Nanobody design against a YcgL domain-containing protein

The starting design is a nanobody (VHH) of 122 residues, modelled against a YcgL domain-containing protein from Gammaproteobacteria. Every structure and effect on binding described here is a model's prediction, and none has been measured. Numbering runs sequentially along each chain, without an antibody scheme.

Target sequence: MNCYVYKGAKKDDYYLFLPDEFEESAPPAALPEVILQLLGELSLVVEVELTADRKLPQADVSQVIGDIQSQGFYLQMPKKDMRAEEAQYFN

Starting design: EVQLQASGGGFVQPGGSLRLSCAASGANFFLFLVGWFRQAPGKEREFVSAIALFSPSQHYYADSVKGRFTISRDNSKNTVYLQMNSLRAEDTATYYCAWKDLLLDGSGGVYWGQGTQVTVSS

This is the structural model for those sequences.
Amino acid sequence: MNCYVYKGAKKDDYYLFLPDEFEESAPPAALPEVILQLLGELSLVVEVELTADRKLPQADVSQVIGDIQSQGFYLQMPKKDMRAEEAQYFN
Amino acid sequence: EVQLQASGGGFVQPGGSLRLSCAASGANFFLFLVGWFRQAPGKEREFVSAIALFSPSQHYYADSVKGRFTISRDNSKNTVYLQMNSLRAEDTATYYCAWKDLLLDGSGGVYWGQGTQVTVSS
């Protein structure tokens, strides 16, 4: 499947994966507005084809495909050492 | 205001299973990260597992519980579960759930449940 990867102005370590190019004048109906509230203004980082053997730097392709097929997007949280950083999220 | 109800603790023999539940009151939890933590007497609270409510495939486990514990969510019930299998004596602790609103930075937007006791002993 083809995929468009975006970065947001407010959260530069999150990435948003969409199946179609984002148009601010006509946002995808499947994309909750709260995601745009989190990310701010979107900038295209890359267009990539997702295949079963494609490797991504910080994401599992099967998870990305699954989320896009079920809900219309995949929102990648920052790849920190989640075991070391989880307490900070909940402090 | 978010209020959390944690349940499912109890006494179990080694090798047994328990399922913990954490239900949240309210609405609009889409951009939340939900975690389970545990604390044994005299020890620091430690991370157990977490799941993003907006992406069920984004879940995380402490190394000590991988392969034995499974986190899941049911967004229609605003509830997160921790299935604990193959329990060991070292899993004995008070377990806490926490819900974090990711729109808020730092410690803002964190809500903690009451602890539920898990005791694993022969």

The nanobody uses all three CDRs and part of its framework. Its F30, L31 and L103 cover the target helix carrying V34 and L38, while CDR2 lies along the target's Q63 to M77 region. Framework and CDR3 side chains surround F90 in the target's C-terminal helix. Each candidate is compared with the parent sequence, meaning the best design so far.

The first candidate combines F54M and G106T. In CDR2, F54 rests against target L75 and M77 and makes a backbone hydrogen bond to Q71, while G106 in CDR3 grazes target Y89. The pair is predicted to impair binding, and is dropped. M54 retains only L75, and T106 finds no lasting partner. Losing the broad aromatic ring may be the cost, though the edits are not separated.

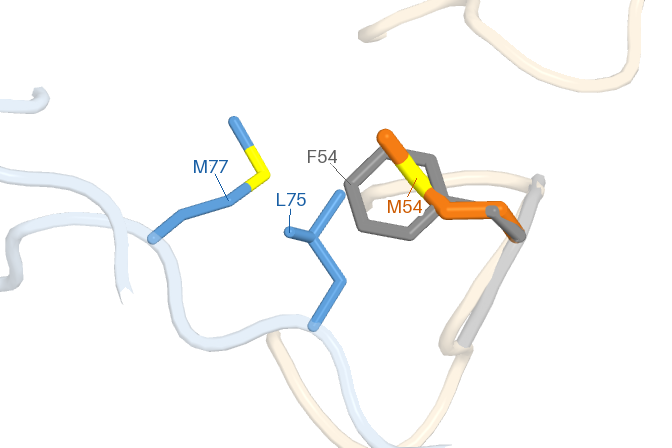
F54M beside target L75 and M77, with the old side chain gray, the new one orange and target residues blue, as in all close-ups. In every panel, a dashed line is a polar contact in that particular model; the text follows the consensus of the predictions, so the two can differ.

Next come L103F and S107P, both in CDR3. L103 lies against target V34, Q37 and L38, and S107 against target N91. The predicted effect is positive, and both edits enter the parent sequence. The new residues keep the same partners, although binder Q58 loses a hydrogen bond to the target's M77 backbone. Phenylalanine may cover the helix more fully and proline may stiffen the loop, but neither can be credited alone.

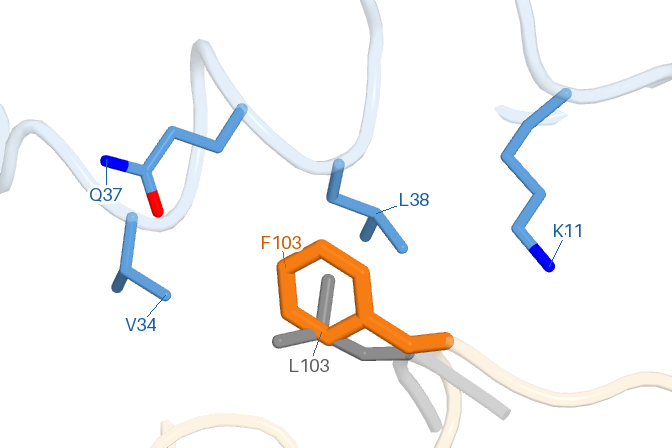
L103F with target K11, V34, Q37 and L38.

L31R changes a CDR1 leucine that contacts target V34, I35 and L38. This candidate underperforms in silico and is set aside. Arginine reaches only V34, and its charge is probably a poor match for this hydrophobic helix face.

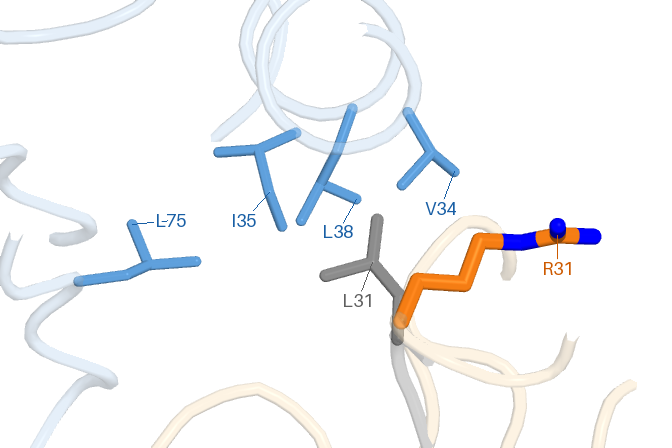
L31R with target V34, I35, L38 and L75.

Another CDR1 candidate pairs F30Y with L33G. F30 nestles among target P32, V34, I35 and F73, and L33 meets target M77, Y89 and F90. Together the edits are predicted to impair binding severely, and the model cannot place the nanobody reliably. A hydroxyl in a nonpolar site, or the gap and flexibility left by glycine, could each be responsible.

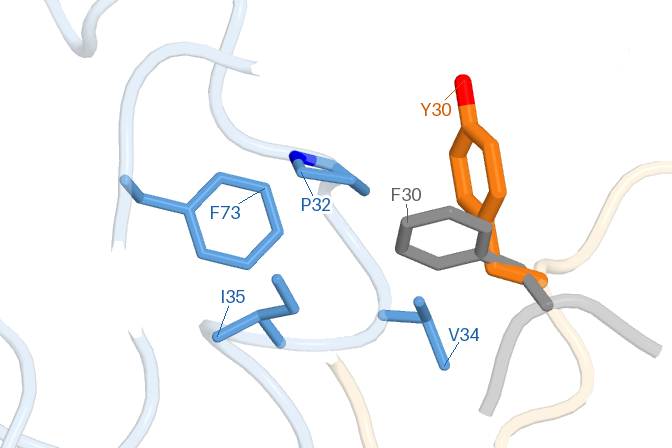
F30Y with target P32, V34, I35 and F73.

Q58E and L102H alter CDR2 and CDR3 together. Q58 leans on target Y74 and hydrogen-bonds to the L75 backbone. L102 contacts target M77 and Y89, with a backbone hydrogen bond to K11. The predicted effect is strongly negative, and no dependable pose emerges. Glutamate lacks glutamine's side-chain hydrogen bond donor, and histidine brings polarity to a greasy spot, so either may contribute.

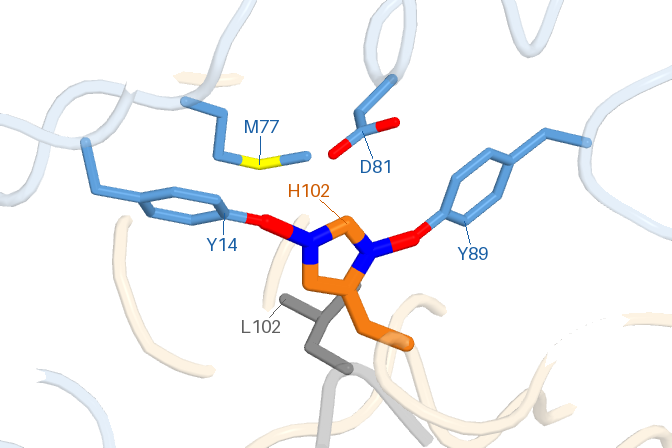
L102H with target Y14, M77, D81 and Y89.

S57R comes with L104G. S57 in CDR2 hydrogen-bonds to target Q63 and D67, whereas L104 in CDR3 only brushes target K11. Predicted binding is essentially unchanged, so the parent sequence stays. R57 forms a salt bridge with target D67 and hydrogen bonds to S70 and the G66 backbone, while G104 remains marginal. The added bonds may be offset by the cost of desolvating and ordering arginine, or by a looser CDR3.

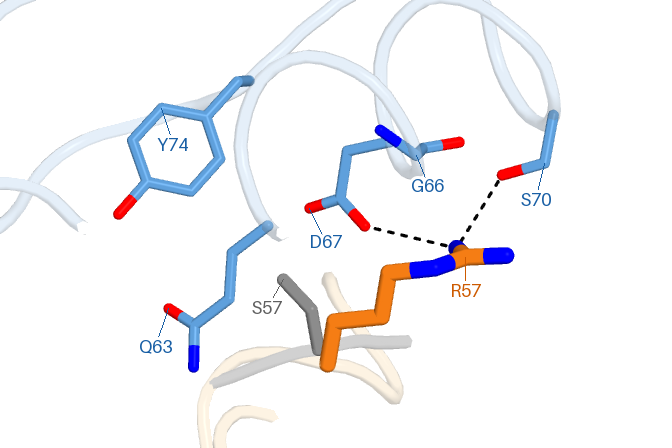
S57R with target Q63, G66, D67, S70 and Y74.

F54R and L102M replace two residues that touch target M77, with F54 also meeting target L75 and L102 meeting target Y89. The candidate underperforms badly in silico, leaving no trustworthy pose. A charge against L75 and M77 is a plausible cause, but the more flexible methionine may also fit poorly.

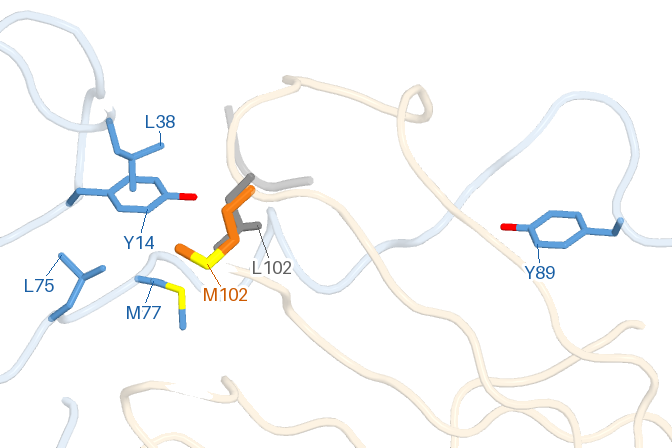
L102M with target Y14, L38, L75, M77 and Y89.

G106F adds a ring to CDR3 where glycine now just skims target N91. The predicted effect is neutral, and the edit is not kept. F106 contacts target Q88, Y89 and N91, but binder P107 loses its contact with N91. Extra surface at this edge apparently buys little.

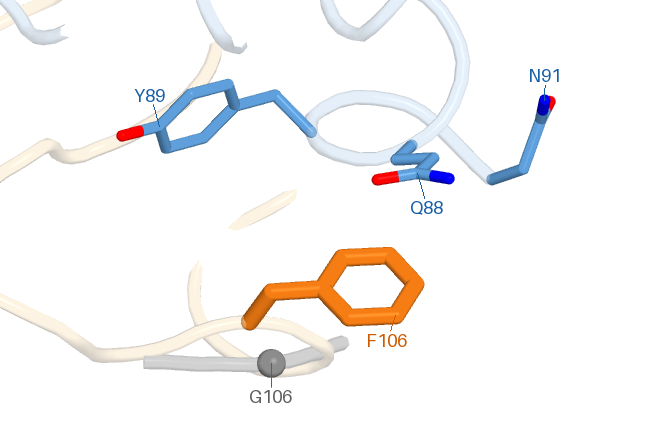
G106F with target Q88, Y89 and N91.

Q58E appears again, now with P107E. Q58 contacts target Y74 and the L75 backbone, and P107 sits against target N91. These edits are predicted to impair binding sharply. E58 hydrogen-bonds to Y74 but loses the L75 bond, while E107 gains a backbone bond with N91. Both candidates containing Q58E fare poorly, which suggests that the amide matters, although this edit is never tested alone.

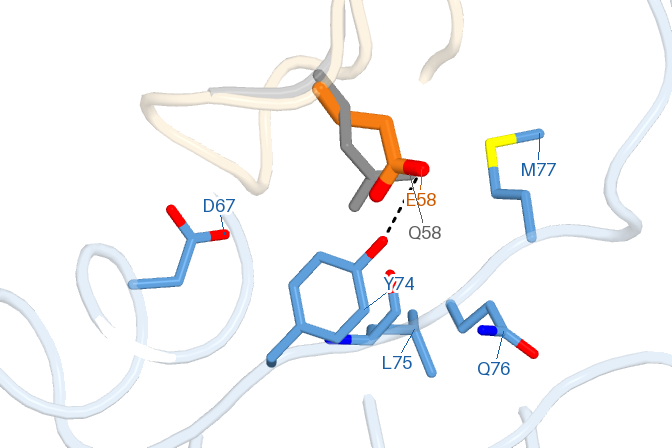
Q58E with target D67, Y74, L75, Q76 and M77.

A50V in CDR2 and W99Y in CDR3 change residues with only faint contacts, to target E86 and F90 respectively. The predicted effect is negative. V50 grazes target M82, Y99 has no persistent partner, and binder P56 and P107 lose their contacts with target D67 and N91. The edited positions may help support the loops, since their own contacts explain little.

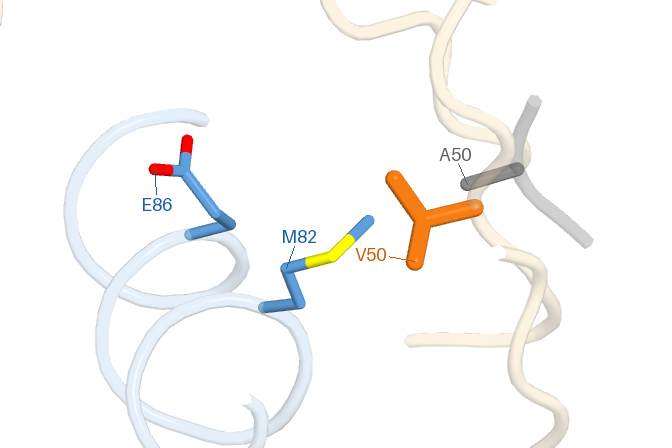
A50V with target M82 and E86.

A52F enlarges a CDR2 alanine that scarcely reaches target M77. It outperforms the parent sequence in silico and is carried forward. F52 lies against target M77 and Y89, probably filling space that alanine left empty. Its neighbours adjust as well: binder L33 loses M77, and binder Q58 gains hydrogen bonds to target Y74 and Q76.

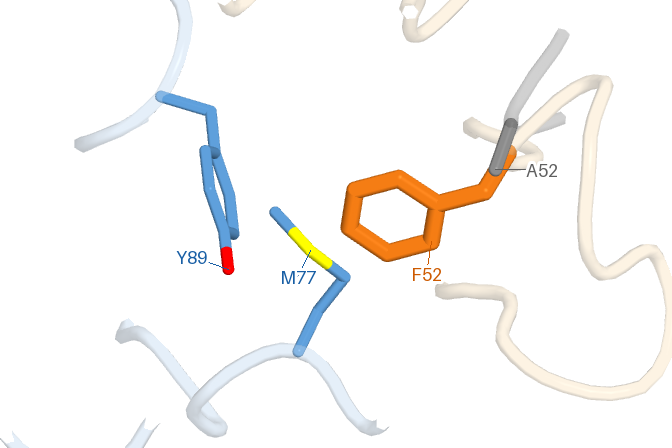
A52F with target M77 and Y89.

S57T adds a methyl group to a serine that at this stage simply rests on target Q63. The edit is predicted to impair binding greatly and is not adopted. T57 contacts target Q63, G66 and D67, hydrogen-bonding to Q63 and D67, but binder Q58 loses its links to target Q76 and the M77 backbone. The local gain may come at the expense of how the rest of CDR2 sits.

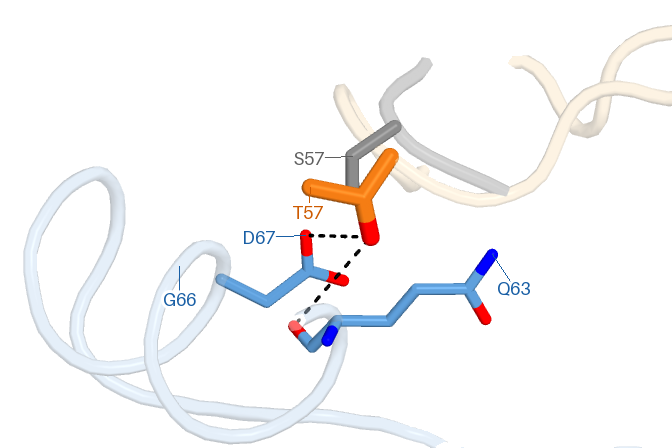
S57T with target Q63, G66 and D67, the old binder laid onto the new pose.

L33V shortens the CDR1 side chain facing target Y89 and F90. Here the predicted effect is strongly negative. V33 keeps both partners, while binder Q58 loses its hydrogen bonds to target Y74 and Q76. These changes do not clearly account for so large a drop.

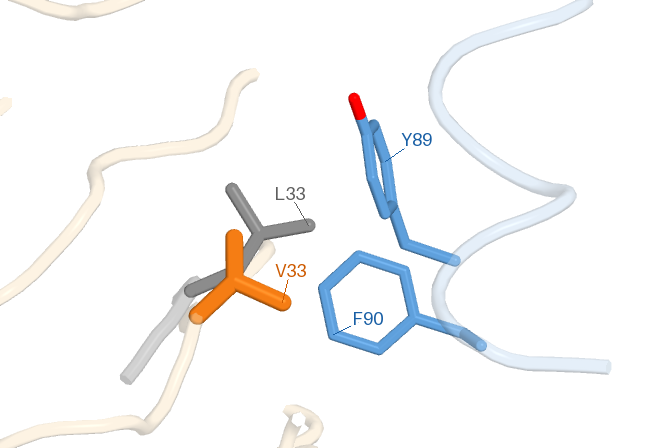
L33V with target Y89 and F90.

L33V and S57T are then made together in the same parent sequence, where L33 meets target Y89 and F90 and S57 meets target Q63. The combination is predicted to improve binding, and both edits are kept. The pose shifts, so that V33 contacts target M77 and F90, while T57 engages Q63, G66 and D67. Binder F30 and L31 regain target V34 and I35. Since each edit alone is strongly unfavorable in the model, the benefit belongs to the pair. Perhaps the shorter valine lets the nanobody settle where threonine fits.

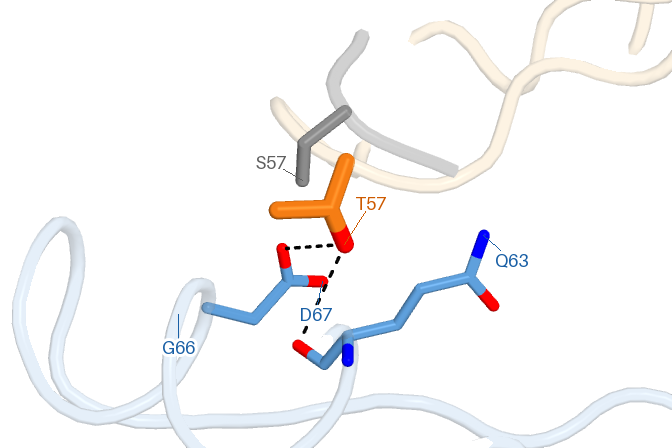
S57T with target Q63, G66 and D67, with the old binder superposed on the new pose.

F54L replaces the ring lying on target L75 and M77, at the position whose backbone bonds to target Q71. The candidate falls far short of the parent sequence in silico. L54 makes only glancing contact with target I35 and Q71, and binder F52 loses target Y89. In line with the methionine and arginine candidates, this suggests a need for phenylalanine's size and flat shape.

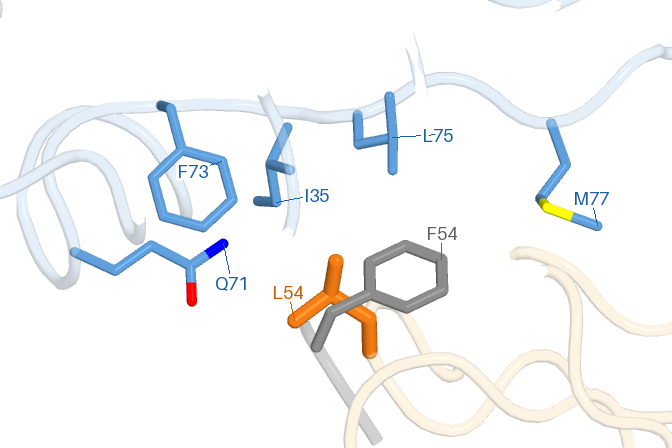
F54L with target I35, Q71, F73, L75 and M77.

L102F puts a ring in place of the leucine that now contacts target L38 and M77 and bonds to K11 through its backbone. The predicted effect is severely negative, with no reliable placement of the nanobody. Histidine and methionine also appear only in poor candidates, so this site may be shaped closely to leucine.

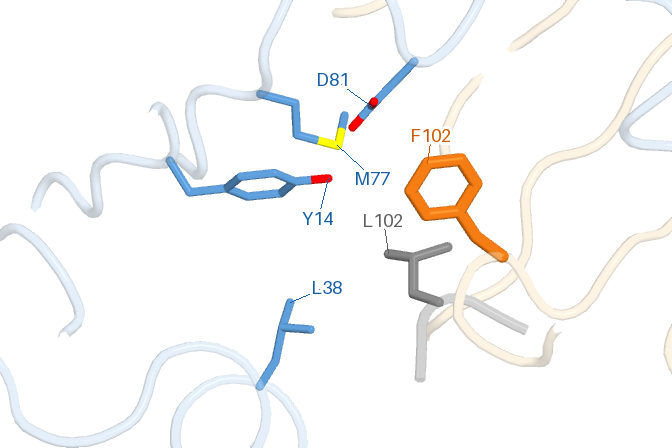
L102F with target Y14, L38, M77 and D81.

F103G removes the side chain covering target V34, Q37 and L38. It is predicted to impair binding heavily. G103 holds no stable contact, and binder L31 also loses target I35. A large hydrophobic residue here probably anchors CDR3 to the helix.

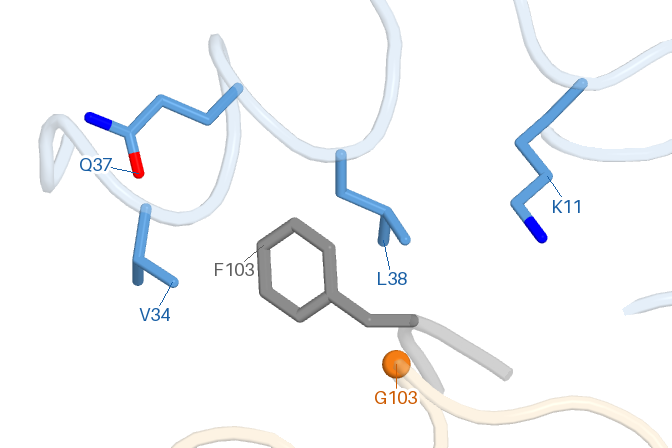
F103G with target K11, V34, Q37 and L38.

Q58W replaces the glutamine that hydrogen-bonds to target Y74 and the L75 backbone. This candidate underperforms by a wide margin in silico, and its pose is uncertain. Tryptophan is much bulkier and, like glutamate, probably cannot reproduce the amide's bonding to the target strand.

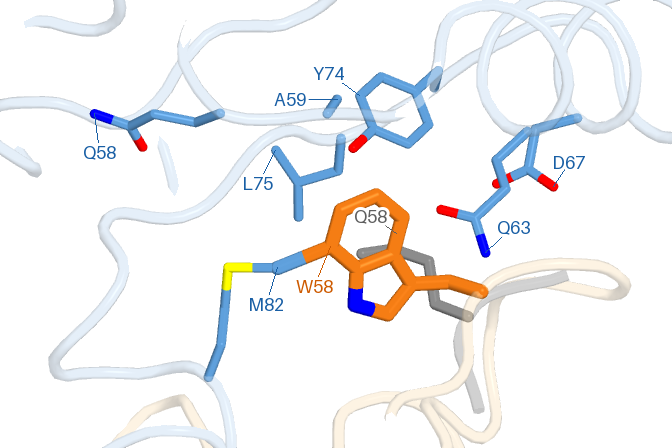
Binder edit Q58W with the target's own Q58, A59, Q63, D67, Y74, L75 and M82.

T57Y swaps out the threonine fitted against target Q63, G66 and D67. The predicted effect is strongly negative, and the model finds no convincing arrangement. A rigid ring may not fit against this helix, whereas the flexible arginine tolerated in an earlier parent sequence could bend along it.

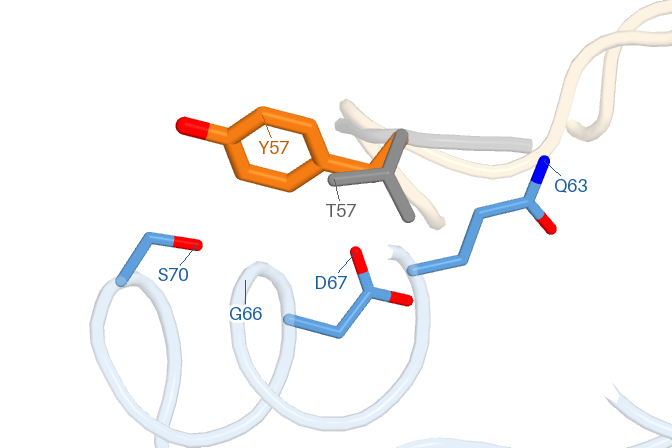
T57Y with target Q63, G66, D67 and S70.

The best design overall is the candidate that joins L33V and S57T to the earlier A52F, L103F and S107P. It is predicted to bind far better than the starting design, and its modelled interface is confident.

Final design: EVQLQASGGGFVQPGGSLRLSCAASGANFFLFVVGWFRQAPGKEREFVSAIFLFSPTQHYYADSVKGRFTISRDNSKNTVYLQMNSLRAEDTATYYCAWKDLFLDGPGGVYWGQGTQVTVSS

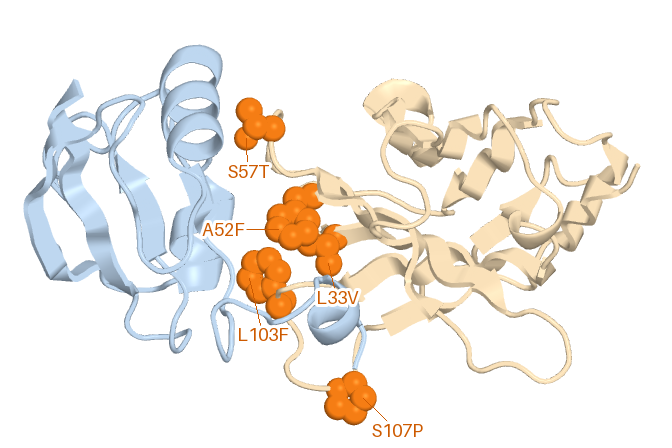
The final complex, with the target pale blue, the binder pale orange and side chains that differ from the start as orange spheres.

The predictions favor a largely hydrophobic binder with closely fitted shapes. The target's V34, I35 and L38 face calls for nonpolar cover, supplied by binder F30, L31 and F103. Around target L75, M77 and Y89, the favored residues are phenylalanine at binder positions 52 and 54 and leucine at 102. Target F90 stays enclosed by binder V33, F37, A98, K100 and V110.

On the polar side, the predictions favor glutamine at binder position 58 for the target's Y74 and L75 strand, and a small hydroxyl residue at 57 for target Q63 and D67. Threonine at 57 is favored only together with valine at 33, and the reverse also holds. The salt bridge from binder D105 to target K11 persists but is untested. The predictions argue against charge on the hydrophobic patches, a smaller side chain at 54, glycine at 103, and aromatic rings at 57, 58 or 102. Extra contacts alone, as with R57 or F106, bring no predicted gain.